Researcher: Which surface of the target, a DUF7793 domain-containing protein from Saprospira, does this minibinder cover?

Target: MEKQLPWGKMYLQNGVFICDIAKGAHIDVAEMDIWADTAAEFSAGQPFTFVVNLSDMKSVSKEARRLKVYDDERLHIIAGAIQIKSVLSKMLANFFLQMNKIPSPIKIFNEREKALAWLANLEKDYKN

Starting binder: MTLMEKLLALMKELKDTDLDKDDVISNPKFQEIYKYAMEHPEEAGDIKTIEELYSFFLAMHIAPEIIFGEGALDDN

Modelled complex:
């Protein structure tokens, strides 16, 4: 399952919903709506994990940033990984993102394989 | 203030604005944070360019607000 758009590519890889944002992309509400619709389609109503690669993204509207994807009843998110090229010290970055306001874990990673390994462990724990 | 605290303070200033790479990189406060990061490599991790710092700054805004909505960055 795969969807190619001017602002990004979305696909399943070993059951993980992956979104690679295109270089120079601007993300607004319309792009976020397509992401949610595609996540609902590809997950088929099942719990899922995701990766969003923001490494080359240029801009995002304030309206897109305020969308509440966890309020979408079609989406059952186990955990998500944000992929970028470089991160601050692991201690400082990880500490910030483990805030108790988040219903499911979201972490920032600078390597795809580490993000996928972390998501696989959380998915295994969730399904067992 | 630590590097992370400097970034969080600027995030709060910009929470009601669109985020654009050229605008953020040109912001004098962001430039001062980048200079601090290059002077404090143990805090900066593997960030070496201002564009890499922008991508991390963008991820800070996107992870809480896009995933959980308005108020994720507030202390209230």
């Amino acid at each position: 399952m795969e969807k190619q758009l001017p602002w990004g590519k979305m696909y399943l890889q070993n059951g993980v919903f992956i979104c690679d944002i295109a270089k120079g992309a601007h993300i607004d509400v319309a792009e976020m709506d397509i992401w949610a619709d595609t996540a609902a389609e590809f997950s088929a109503g099942q719990p899922f994990t995701f990766v969003v690669n923001l490494s080359d993204m240029k801009s995002v509207s304030k309206e897109a940033r305020r969308l509440k994807v966890y309020d979408d009843e079609r989406l059952h998110i186990i955990a998500g990984a944000i992929q970028i090229k470089s991160v601050l010290s692991k201690m400082l970055a990880n500490f910030f993102l483990q805030m108790n306001k988040i219903p499911s874990p979201i972490k920032i990673f600078n390597e795809r394989e580490k993000a996928l390994a972390w998501l696989a462990n959380l998915e295994k724990d969730y399904k067992n | 203030m630590t590097l992370m605290e400097k970034l969080l303070a600027l995030m709060k200033e910009l929470k009601d604005t669109d985020l654009d790479k050229d605008d953020v990189i040109s912001n004098p406060k962001f430039q001062e944070i980048y200079k601090y990061a290059m002077e404090h490599p143990e805090e900066a991790g593997d960030i070496k360019t201002i564009e890499e710092l922008y991508s991390f700054f963008l991820a800070m805004h996107i992870a809480p607000e896009i995933i959980f909505g308005e108020g994720a960055l507030d202390d209230n």

Modeller: Mainly the target's loops around K58 and S86, a helix bearing R65 and R66, and hydrophobic residues between them. Binder loops supply hydrogen bonds and salt bridges, while its fourth helix lies across the middle. All structures and outcomes here are computed, with nothing measured.

Researcher: Taking the start as the baseline, is L8→F + L19→N better, worse or equivalent?

Modeller: Far worse, by prediction, with no reliable pose. Binder L8 has no steady contact, but L19 rests against target V60 and R65 and pairs backbones with V60. Polar asparagine may suit that spot poorly, though either swap could be responsible.

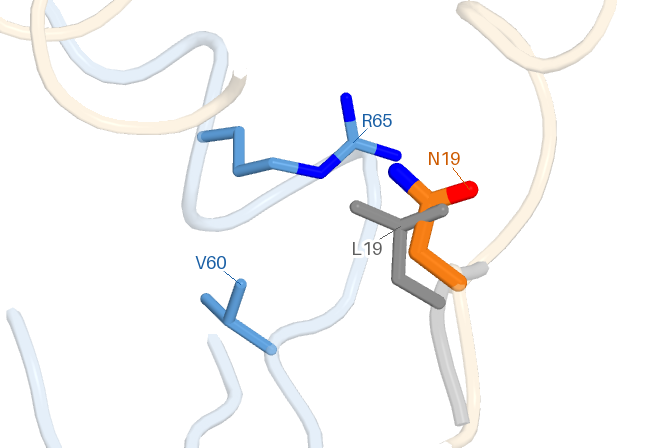
L19→N beside target V60 and R65, with the old side chain gray, the new one orange and target residues blue. Only one of the repeated predictions is pictured each time, with dashes for its possible hydrogen bonds; the description keeps to bonds found in a majority of the models.

Researcher: Is I47→H + A63→W worth synthesizing for tighter binding?

Modeller: Probably not; predicted binding looks unchanged. Histidine gives up most of isoleucine's contact with target S86, V87 and L88. Tryptophan reaches target F50, V69, Y70 and I106, far beyond alanine, so gain and loss may cancel.

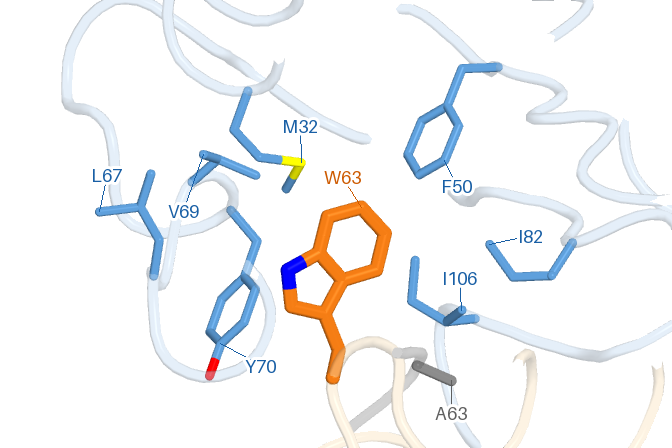
A63→W near target F50, V69, Y70 and I106, with the old binder laid onto the new pose.

Researcher: Will L8→I + E42→V engage the target more strongly?

Modeller: No, about as strongly in the model. Isoleucine only grazes target F95, and valine, like the glutamate before it, just brushes target S89. Both positions look peripheral.

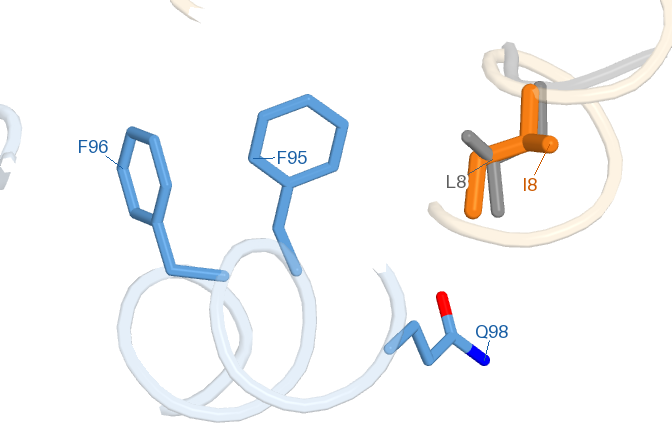
L8→I near target F95, F96 and Q98.

Researcher: E43→K + A63→M binds about as well as the baseline. True or false?

Modeller: True, as predicted. Position 43 stays marginal near target L88 with either charge. Methionine settles against target I82, I106 and I108, a reasonable hydrophobic match that brings no evident benefit.

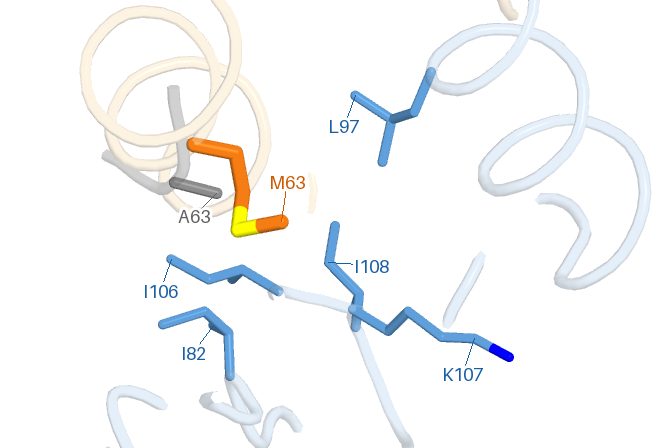
A63→M beside target I82, I106 and I108.

Researcher: Is binding gained or reduced with D20→E + A44→R?

Modeller: Reduced, in the prediction. Glutamate keeps the salt bridge to target K58 and adds a hydrogen bond to S59, but binder D22 loses its own bridge to K58. Arginine, like alanine, only skims target V87 and L88. The longer acid may disturb the charge pairing.

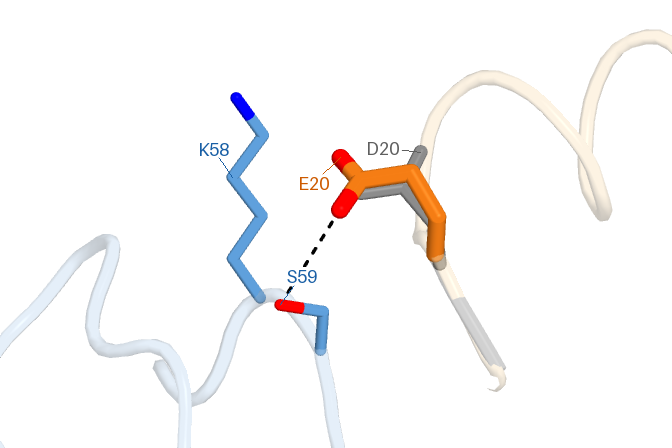
D20→E beside target K58 and S59.

Researcher: Is the effect of L19→M + F56→E on affinity positive, negative or null?

Modeller: Strongly negative in the model, and the pose shifts. Methionine loses the backbone bond to target V60. Glutamate meets target L92, abandoning phenylalanine's contacts with I84, V87 and L88. A charge among those greasy side chains is probably costly, though both swaps remove contacts.

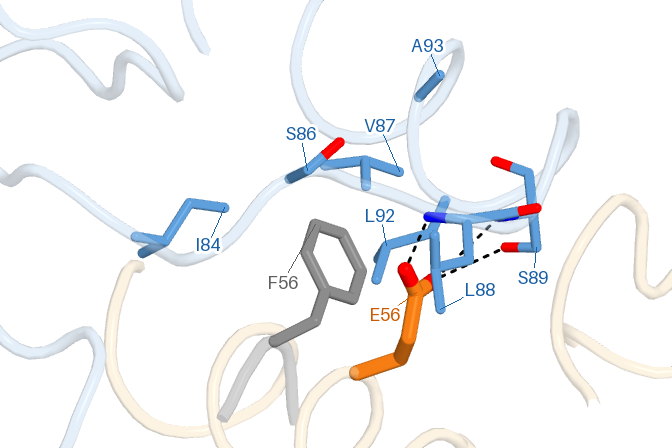
F56→E near target I84, V87, L88 and L92.

Researcher: How would you rate L19→F + I67→R?

Modeller: A worse binder, by prediction. Phenylalanine keeps contact with target R65 but loses V60, backbone bond included. Arginine trades a faint touch on target I106 for contact with S104. The loosened binder loop may contribute.

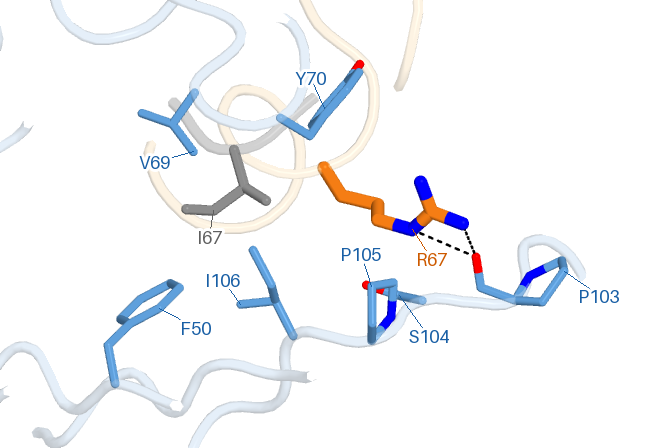
I67→R near target S104, P105 and I106.

Researcher: Is P64→I + G71→D worth making?

Modeller: Likely yes; it is predicted to bind better and becomes the baseline. Neither original residue has a steady contact, nor does the aspartate. Isoleucine, however, meets target F95 and M99 as the pose shifts. Covering that hydrophobic patch and removing a helix proline could both help, though neither swap appears alone.

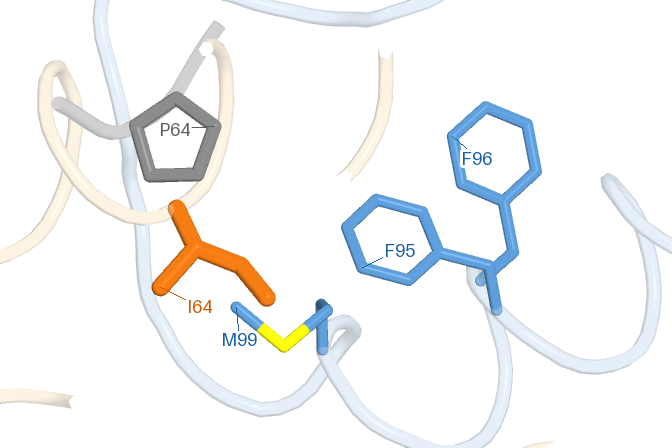
P64→I beside target F95, F96 and M99.

Researcher: Does T17→E + Y54→F strengthen the hold?

Modeller: No, the computed hold is similar. Binder position 17 bonds to target R65 through its backbone, which glutamate preserves. Phenylalanine loses tyrosine's hydrogen bond to the target K58 backbone and most of that contact, apparently at little cost.

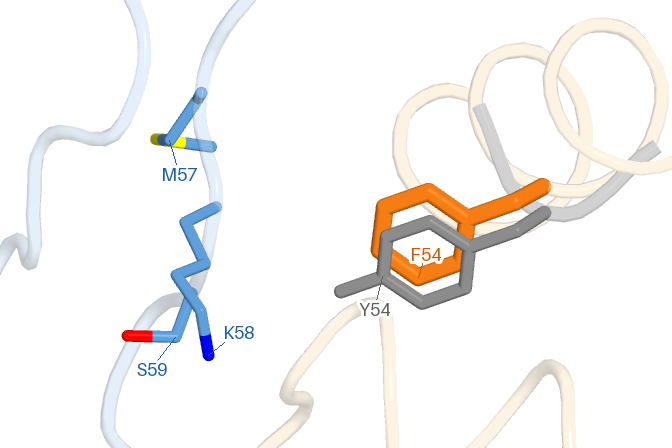
Y54→F beside target M57, K58 and S59.

Researcher: Would Y54→F + I67→A match the baseline?

Modeller: Yes, roughly, in the prediction. The bond to target K58 disappears again, and alanine retreats from target S104 and I106, where isoleucine sits snugly. Neither contact seems essential.

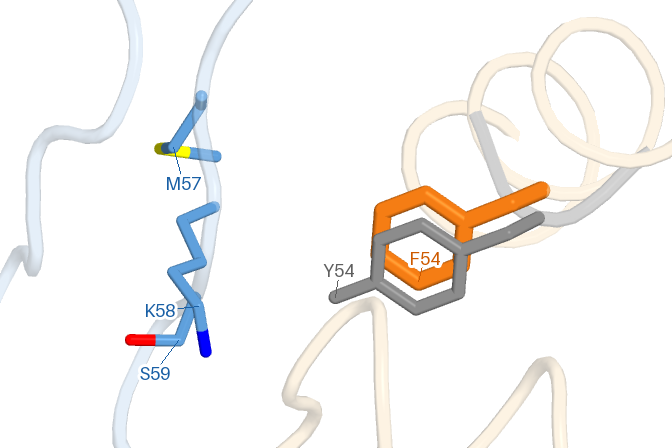
Y54→F near target M57, K58 and S59.

Researcher: Does D16→S + K21→M gain or lose binding?

Modeller: Neither, according to the model. Serine forfeits the salt bridge to target R66, while methionine retains lysine's packing and backbone bond with target K58. Exposed salt bridges often contribute little because water competes for the charges.

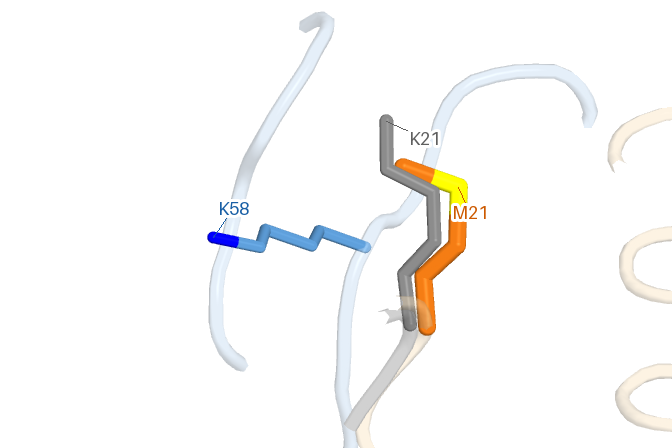
K21→M beside target K58.

Researcher: What is the effect of T17→E + I64→L on affinity?

Modeller: Null, as computed. The backbone bond to target R65 survives, and leucine covers target F95 and M99 as isoleucine does. Either branched hydrophobic side chain seems to serve.

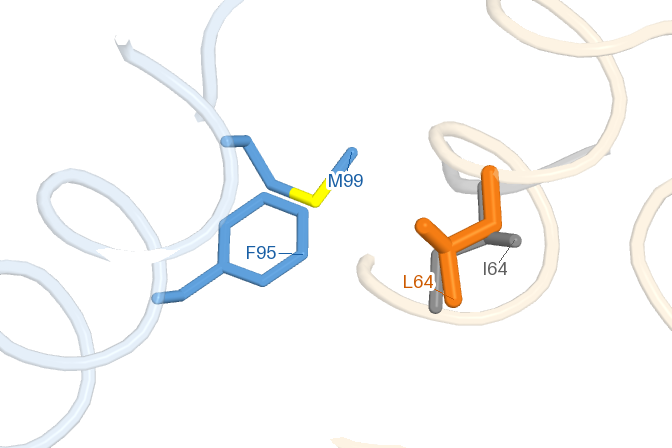
I64→L beside target F95 and M99.

Researcher: Is A59→N + A63→S better, worse or equivalent?

Modeller: Much worse, by prediction. Alanine 59 lightly contacts target L54, I84 and I108; asparagine pushes in and bonds to the target backbone at L54 and K85. Serine keeps alanine's contact with I108, but binder L19 loses its bond to target V60. Burying polar groups here may cost more than the new bonds repay.

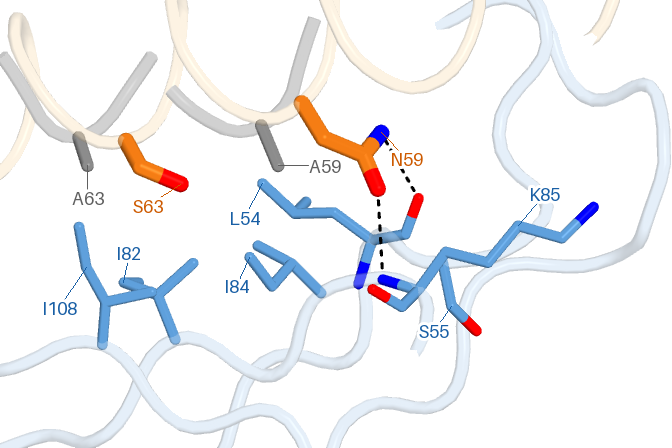
A59→N + A63→S among target L54, I84, K85 and I108.

Researcher: Should I synthesize E42→F + L58→F?

Modeller: No, it is expected to bind far worse. Phenylalanine 42 leans more firmly on target K90. Phenylalanine 58 extends leucine's contact with target M57 to L54, S59 and V60, while binder D18 loses its bond to the target K62 backbone. The ring may be wedging the loops out of position.

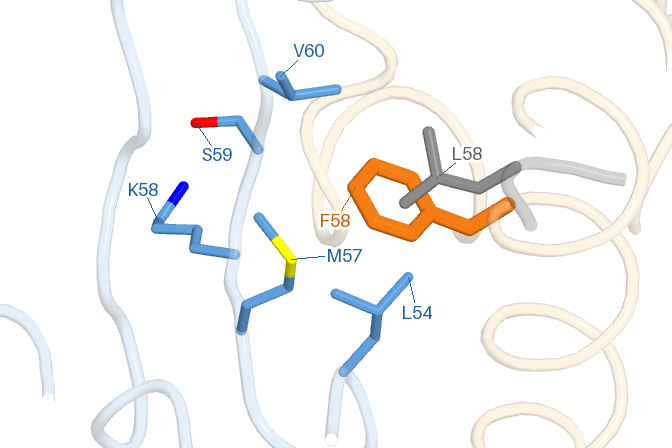
L58→F among target L54, M57, S59 and V60.

Researcher: Will M60→F + L73→F bind more strongly?

Modeller: Yes, in the model, and this becomes the baseline. Methionine reaches only target F95, whereas phenylalanine nestles among L92, F95, F96 and I108, a natural setting for an aromatic ring. Position 73 has no steady contact before or after, making position 60 the likelier contributor.

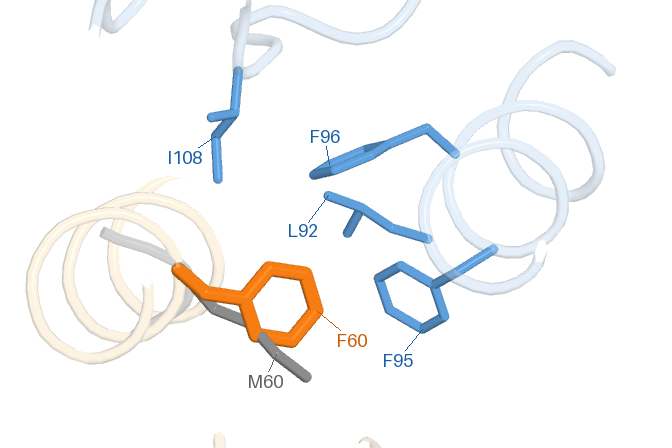
M60→F among target L92, F95, F96 and I108.

Researcher: L19→F + F60→V is about equal to the baseline. True or false?

Modeller: True, by prediction. This time phenylalanine 19 keeps both the backbone bond to target V60 and the contact with R65. Valine retains only target I108. The contacts don't explain why that loss is tolerated, which cautions against calling the ring at 60 essential.

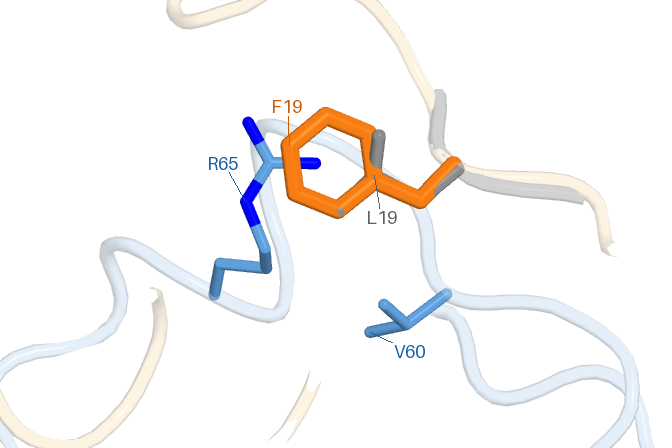
L19→F beside target V60 and R65.

Researcher: Is binding gained or reduced with L19→K + S55→N?

Modeller: Sharply reduced, in the prediction. Lysine keeps the bond to target V60 but brings positive charge beside target R65, which loses contact with binder H61 and E65. Asparagine exchanges serine's bond to the target S55 backbone for bonds at L54 and K85. Repulsion and crowding are both plausible.

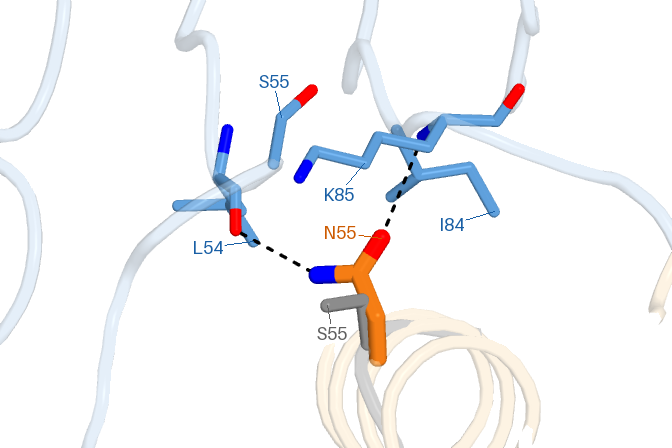
S55→N among target L54, S55, I84 and K85.

Researcher: Which design is best overall, and what does this target want?

Modeller: The best carries M60→F + P64→I + G71→D + L73→F and is predicted to bind far better than the start, with a confident interface.

Final binder: MTLMEKLLALMKELKDTDLDKDDVISNPKFQEIYKYAMEHPEEAGDIKTIEELYSFFLAFHIAIEIIFGEDAFDDN

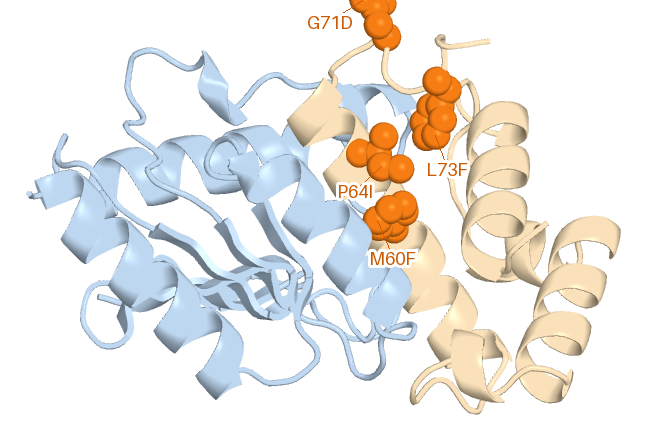
The final complex, with the target pale blue, the binder pale orange and side chains changed from the start as orange spheres.

Modeller: The predictions favor a hydrophobic fourth helix, with binder F56 against target I84, V87, L88 and L92, and a nonpolar residue at 60 facing I108 or reaching F95 and F96. Isoleucine or leucine suits 64, although its contact is no longer steady in the final model, where binder F68 meets target M99.

Around that core, they favor a hydrophobic residue at binder 19 that preserves the backbone bond to target V60, aspartates at 20 and 22 for target K58, and D46 anchoring the target's S86 loop. Binder S55, L58 and A59 look best left at their present size.

Avoid charge at binder 56, polar or positive residues at 19, and extra bulk at 55, 58 or 59. These are inferences from paired swaps, but they show that added contacts alone do not ensure better predicted binding.